Researcher: The target is a helix-turn-helix protein from Cyanobacteriota, with this sequence: MGRAGKALKQVLENYDISQNKLAVALGVRRSVVYRWYHELTDPTAETVAEIATALKSINPEAAAEFIRLYVGDFL

The starting binder is an antibody Fv, numbered sequentially along each chain: VH: QVQLVQSGAEVKKPGASVKVSCKASGYTFLHYGMEWVRQAPRQGLEWMGEIKSAFGTTRLNQKFKDRVTMTRDTSTSTVYMELSSLRSEDTAVYYCARSDSSKAFDYWGQGTLVTVSS VL: DIVMTQTPLSLSVTPGQPASISCRSSQSLVLAPIFTDLYWYLHKPGQPPQLLIYEASNRASGVPDRFSGSGSGTDFTLKISRVEAEDVGVYYCMQTMQFPLTFGGGTKVEIK

Where does it sit?

Modeller: It covers the target's Gly27–Arg29 loop and nearby helices, which carry Arg30, Ser31, Tyr34, Arg35 and Glu50. All structures and binding effects here are computational judgements from predicted interfaces, not measurements.

Researcher: The first trial is heavy-chain S99G, in CDR-H3, where the serine grazes target Arg29. What happens?

Modeller: Predicted affinity is essentially unchanged, so the starting design stays the incumbent, our running best. Glycine makes no steady target contact, suggesting the serine contributes little here.

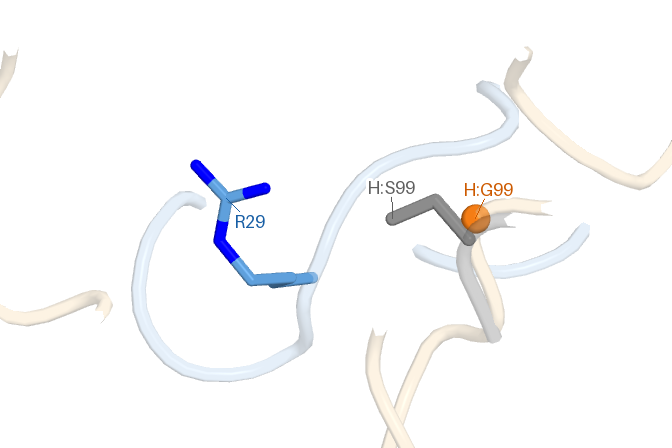
Heavy-chain S99G beside target Arg29, with the old side chain gray, the new one orange and target residues blue. Only one of the repeated predictions is pictured each time, with dashes for its possible hydrogen bonds; the text counts only contacts that most of the models share.

Researcher: What about heavy-chain T57R/light-chain D37H? Thr57, in CDR-H2, rests against target Glu46 and hydrogen-bonds to target Glu50. Asp37, in CDR-L1, forms a salt bridge with target Arg35.

Modeller: The pair is predicted to be very damaging. The binder cannot be placed reliably, and neither substitution can be blamed individually.

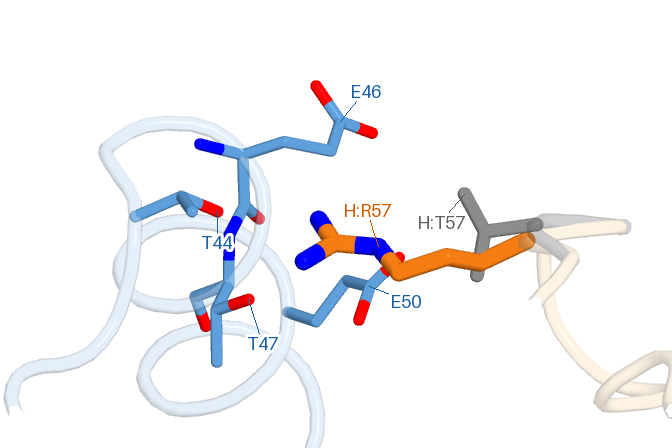
Heavy-chain T57R, overlaid on the incumbent's pose, with target Glu46, Thr47 and Glu50.

Researcher: And light-chain L101W, at a CDR-L3 leucine that just reaches target Arg29?

Modeller: It is a poorer predicted binder, with no dependable pose. Tryptophan may be too bulky beside that arginine.

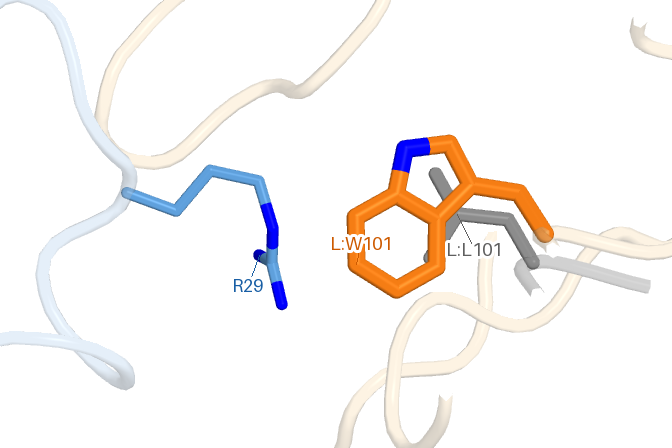
Light-chain L101W beside target Arg29.

Researcher: Light-chain Phe35, in CDR-L1, lies against target Arg30 and Tyr34. What does F35M do?

Modeller: Predicted affinity increases, and this becomes the incumbent. Methionine keeps both contacts and adds target Ser31, perhaps because a flexible chain follows the helix better than a ring. The light-chain Ile34 backbone gains a hydrogen bond to target Arg30, while heavy-chain Ser102 loses its packing there. Heavy-chain Thr57 also settles against target Glu50.

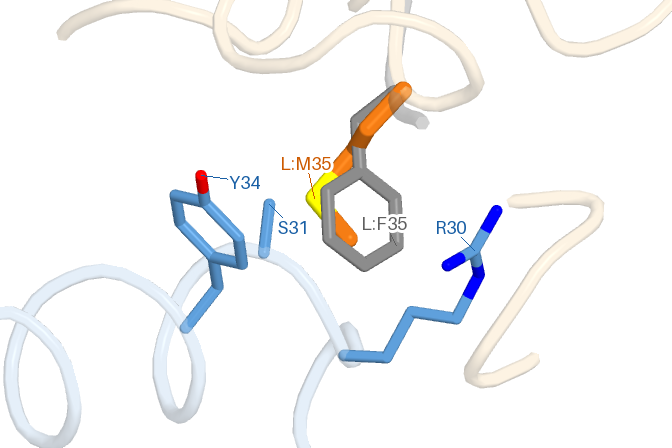
Light-chain F35M with target Arg30, Ser31 and Tyr34.

Researcher: How does heavy-chain H31L fare? That CDR-H1 histidine leans on target Val24.

Modeller: It is inferior by the score. Leucine only brushes target Val24 and Gly27, and heavy-chain Gly33 loses its backbone hydrogen bond to Gly27. Histidine may help position the binder's loop.

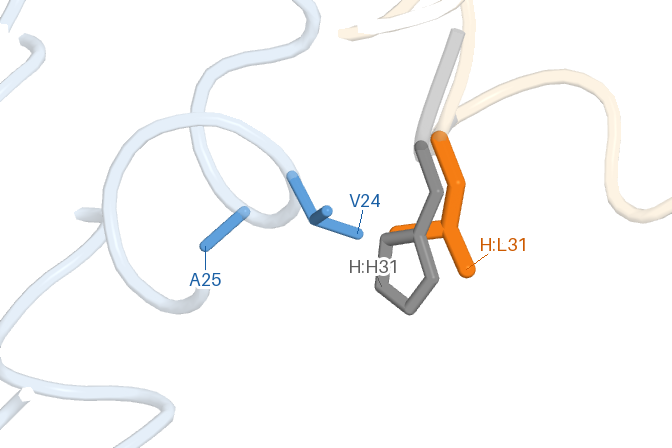
Heavy-chain H31L with target Val24 and Ala25.

Researcher: Take heavy-chain G33Y/S101W. Gly33 makes that backbone bond, while Ser101, in CDR-H3, hydrogen-bonds to target Asn20 and, backbone to backbone, to target Arg30.

Modeller: Together they are predicted to impair binding severely, and no trustworthy pose emerges. Such close backbone approaches probably leave little room for rings, though either substitution could be responsible.

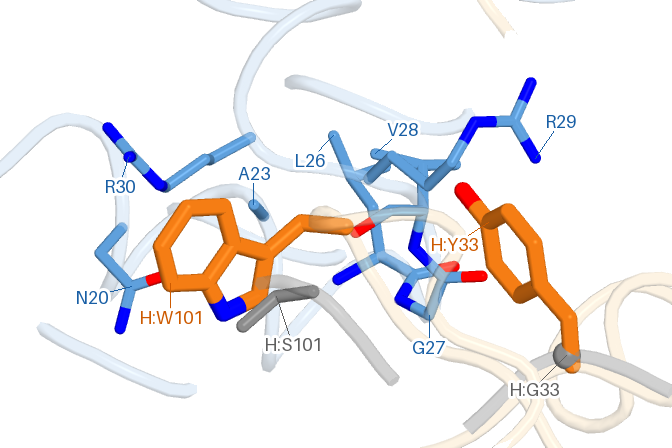
Heavy-chain G33Y/S101W, overlaid on the incumbent's pose, with target Asn20, Gly27 and Arg30.

Researcher: What of heavy-chain T57V? The threonine touches target Glu46 and Glu50, hydrogen-bonding to the latter.

Modeller: Predicted affinity decreases sharply, and the binder's placement is uncertain. Valine is nearly the same shape but lacks the hydroxyl, which suggests that the hydrogen bond matters.

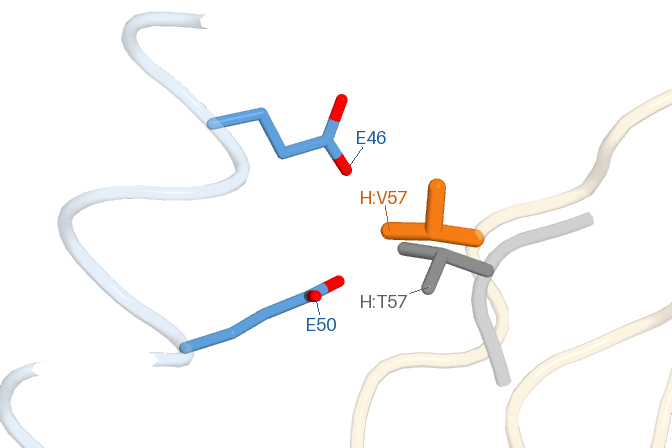
Heavy-chain T57V with target Glu46 and Glu50.

Researcher: Light-chain D37L replaces the aspartate paired with target Arg35. What follows?

Modeller: This is a far better predicted binder, so D37L joins F35M in the incumbent. Leucine gives up the salt bridge and nestles against target Ser31. Heavy-chain Ser99 gains a hydrogen bond to target Arg29, while light-chain Ile34 loses its bond to target Arg30. Burying the aspartate may cost more in lost hydration than its salt bridge repays.

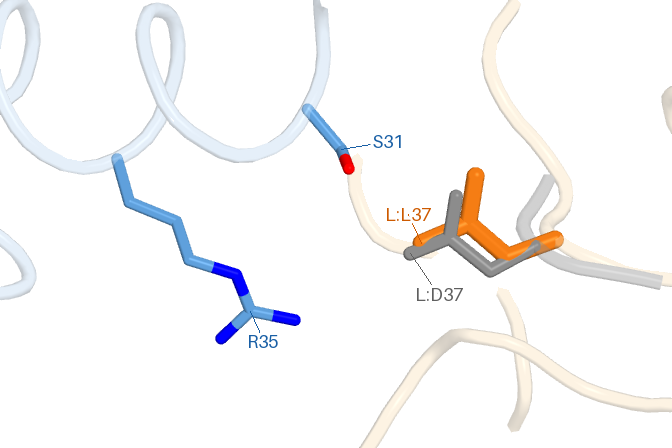
Light-chain D37L with target Ser31 and Arg35.

Researcher: And light-chain L31E? This CDR-L1 leucine lies across target Ser31, Tyr34 and Arg35.

Modeller: By the score, it is far inferior. Glutamate still touches Tyr34 and forms a salt bridge with Arg35, but loses Ser31. Hydrogen bonds from heavy-chain Gly33 and Ser99 also disappear. Leucine's nonpolar fit seems to seat the binder better than a charge pair does.

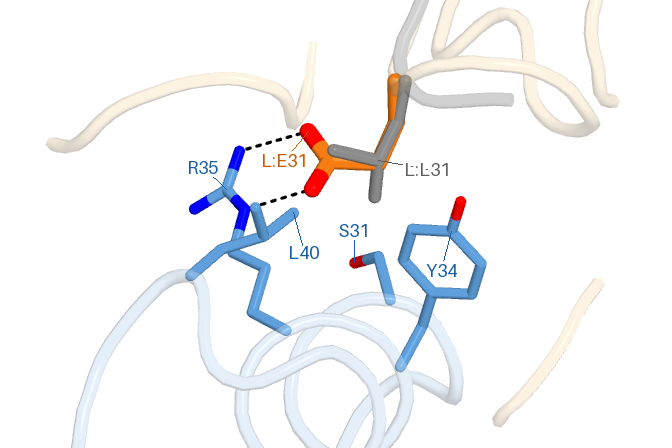
Light-chain L31E with target Ser31, Tyr34 and Arg35.

Researcher: Light-chain Leu37 now contacts target Ser31. What does L37W give?

Modeller: A much poorer predicted binder, without a reliable pose. The space that accepts leucine is probably too tight for tryptophan.

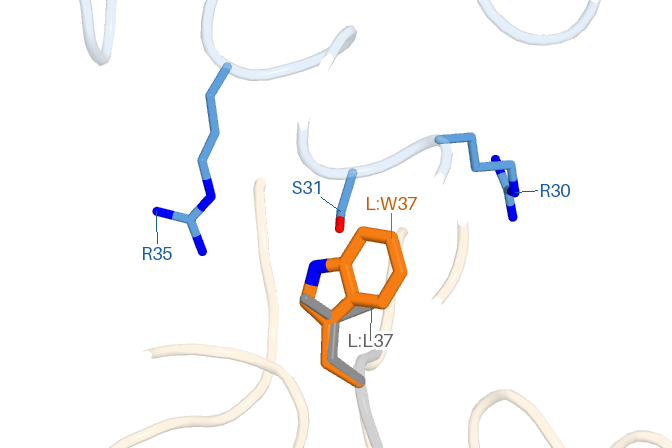
Light-chain L37W, overlaid on the incumbent's pose, with target Arg30, Ser31 and Arg35.

Researcher: Consider heavy-chain Y32D/S99T. Tyr32, in CDR-H1, skims target Gly27, and Ser99 hydrogen-bonds to target Arg29.

Modeller: Predicted affinity decreases greatly, leaving the contacts unresolved. Losing the ring could loosen CDR-H1, or the added methyl could crowd Arg29, but this trial cannot separate the two.

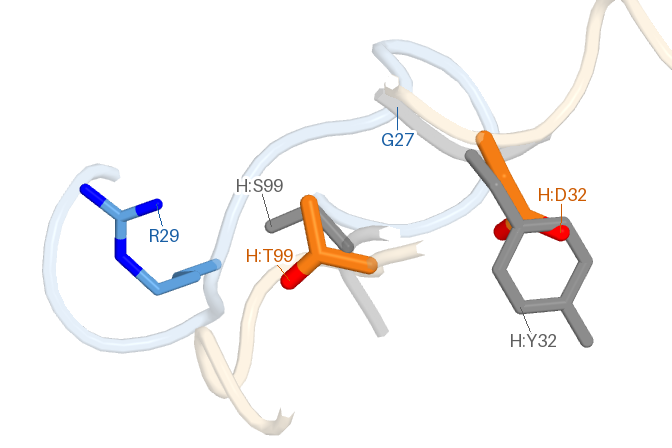
Heavy-chain Y32D/S99T, overlaid on the incumbent's pose, with target Gly27 and Arg29.

Researcher: What about light-chain L31Y, at the leucine spanning target Ser31, Tyr34 and Arg35?

Modeller: It is predicted to be highly damaging. Yet tyrosine keeps those contacts, reaches target Leu40 and hydrogen-bonds to Arg35, including its backbone. The contacts do not explain this result.

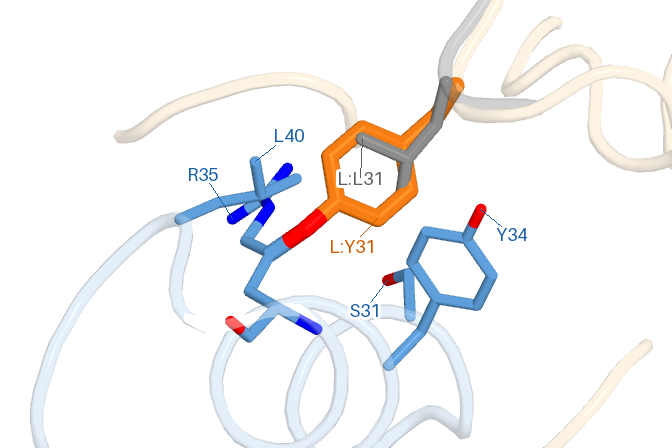
Light-chain L31Y with target Ser31, Tyr34, Arg35 and Leu40.

Researcher: Heavy-chain S101D changes the serine bonded to target Asn20 and the Arg30 backbone. How does it compare?

Modeller: It is predicted to impair binding. Aspartate keeps the backbone bond but not the one to Asn20. A larger, charged side chain may suit this close approach poorly.

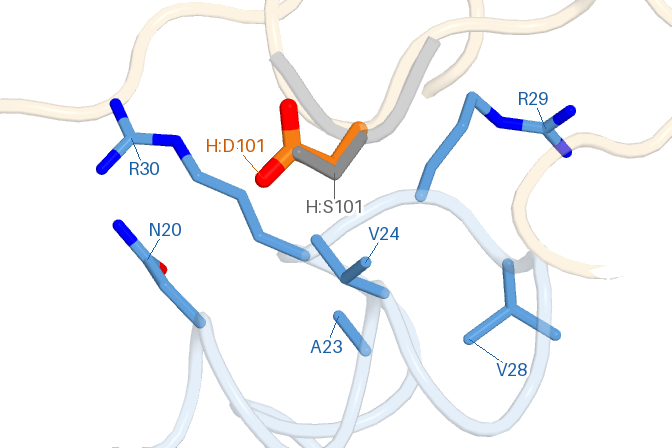
Heavy-chain S101D with target Asn20, Ala23, Val24 and Arg30.

Researcher: And heavy-chain L30I/light-chain T96V? Leu30, in CDR-H1, lightly touches target Val24, Ala25 and Gly27. Thr96, in CDR-L3, sits against target Arg29.

Modeller: The pair is predicted to be tolerated, with no clear gain, so the incumbent stands. Both new residues keep the same contacts, as their similar sizes would suggest.

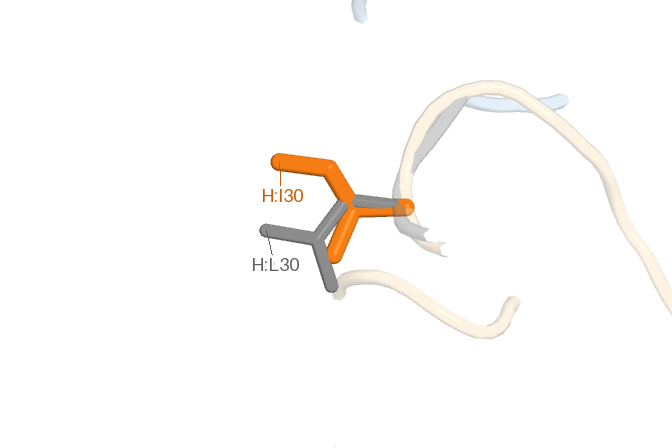
Heavy-chain L30I, with no target residue close enough to be drawn.

Researcher: Heavy-chain Phe55, in CDR-H2, covers target Leu26, Glu50 and Thr53. What does F55L do?

Modeller: Predicted affinity decreases steeply. Leucine retains only the Glu50 contact, so the ring's breadth is probably needed to span this patch.

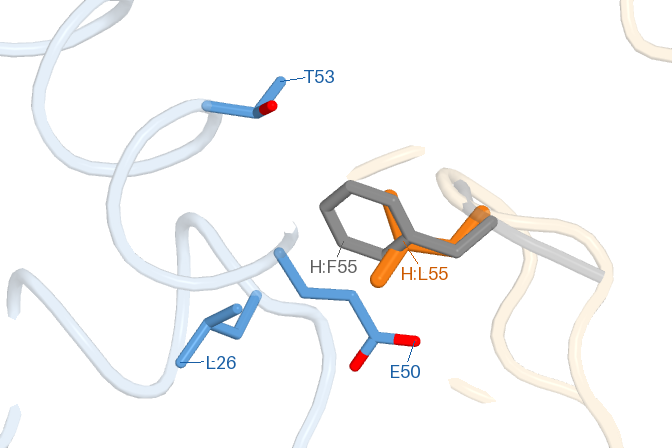
Heavy-chain F55L with target Leu26, Glu50 and Thr53.

Researcher: How about light-chain L37Y, at the leucine against target Ser31?

Modeller: That variant is far inferior by the score and cannot be positioned with confidence. As with tryptophan, an aromatic side chain seems too large.

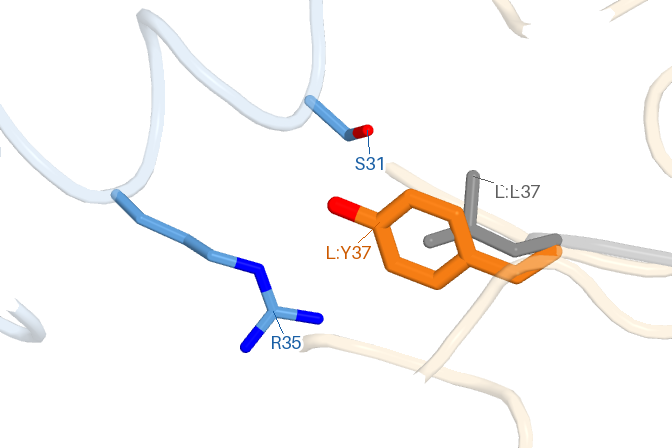
Light-chain L37Y, overlaid on the incumbent's pose, with target Ser31 and Arg35.

Researcher: Take heavy-chain L30T/light-chain I34D. Leu30 grazes target Val24, Ala25 and Gly27, while Ile34, in CDR-L1, just reaches target Arg30.

Modeller: The pair is predicted to be advantageous, and both enter the incumbent. Their contacts stay marginal, with Thr30 also brushing target Leu26, but heavy-chain Ser102 gains a hydrogen bond to target Arg30. Aspartate may complement that arginine's charge, and threonine may suit an exposed edge, though neither can be credited alone.

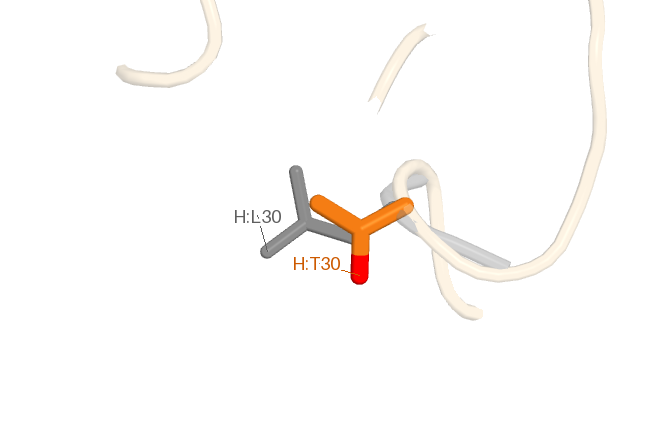
Heavy-chain L30T, with no target residue close enough to be drawn.

Researcher: What does heavy-chain S101D do in this incumbent, where the serine still bonds to target Asn20 and Arg30?

Modeller: It makes a far poorer predicted binder. Aspartate keeps both bonds, but neighbouring Ser102 loses its bond to target Arg30. Losing Asn20 therefore cannot explain both S101D results; more plausibly, the added size or charge disturbs CDR-H3.

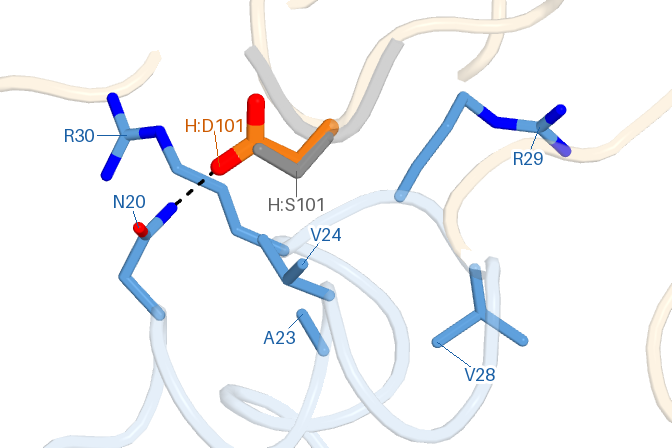
Heavy-chain S101D with target Asn20, Val28, Arg29 and Arg30.

Researcher: Which design is best overall?

Modeller: The one with heavy-chain L30T and light-chain I34D/F35M/D37L, a far better predicted binder than the start, with a confidently modelled interface: VH: QVQLVQSGAEVKKPGASVKVSCKASGYTFTHYGMEWVRQAPRQGLEWMGEIKSAFGTTRLNQKFKDRVTMTRDTSTSTVYMELSSLRSEDTAVYYCARSDSSKAFDYWGQGTLVTVSS VL: DIVMTQTPLSLSVTPGQPASISCRSSQSLVLAPDMTLLYWYLHKPGQPPQLLIYEASNRASGVPDRFSGSGSGTDFTLKISRVEAEDVGVYYCMQTMQFPLTFGGGTKVEIK

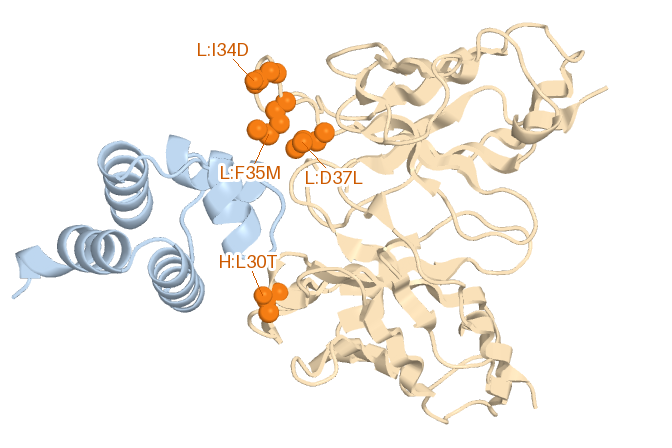
The final complex, with the target pale blue, the binder pale orange and side chains that differ from the start as orange spheres.

Researcher: What does this target want from a binder?

Modeller: The predictions favor acidic partners for two target arginines: heavy-chain Glu35 and Glu50 for Arg29, and light-chain Glu55 for Arg30, although no trial varies them. Target Glu50 takes a salt bridge from heavy-chain Lys52, also unvaried, and a hydroxyl from heavy-chain Thr57. Elsewhere on the heavy chain, they favor aromatic Phe55, His31 against target Val24, and small Gly33 and Ser101 where the backbones meet.

Along the target's Ser31–Arg35 stretch, they favor medium-sized, nonaromatic, hydrophobic side chains: light-chain Leu31, Met35 and Leu37. At the margins, polar heavy-chain Thr30 and light-chain Asp34 are favored as a pair.

They argue against large rings at light-chain positions 31, 37 and 101, and against aspartate at heavy-chain 101. They also disfavor acids at light-chain 31 and 37, where leucine is predicted to serve better than a salt bridge to target Arg35.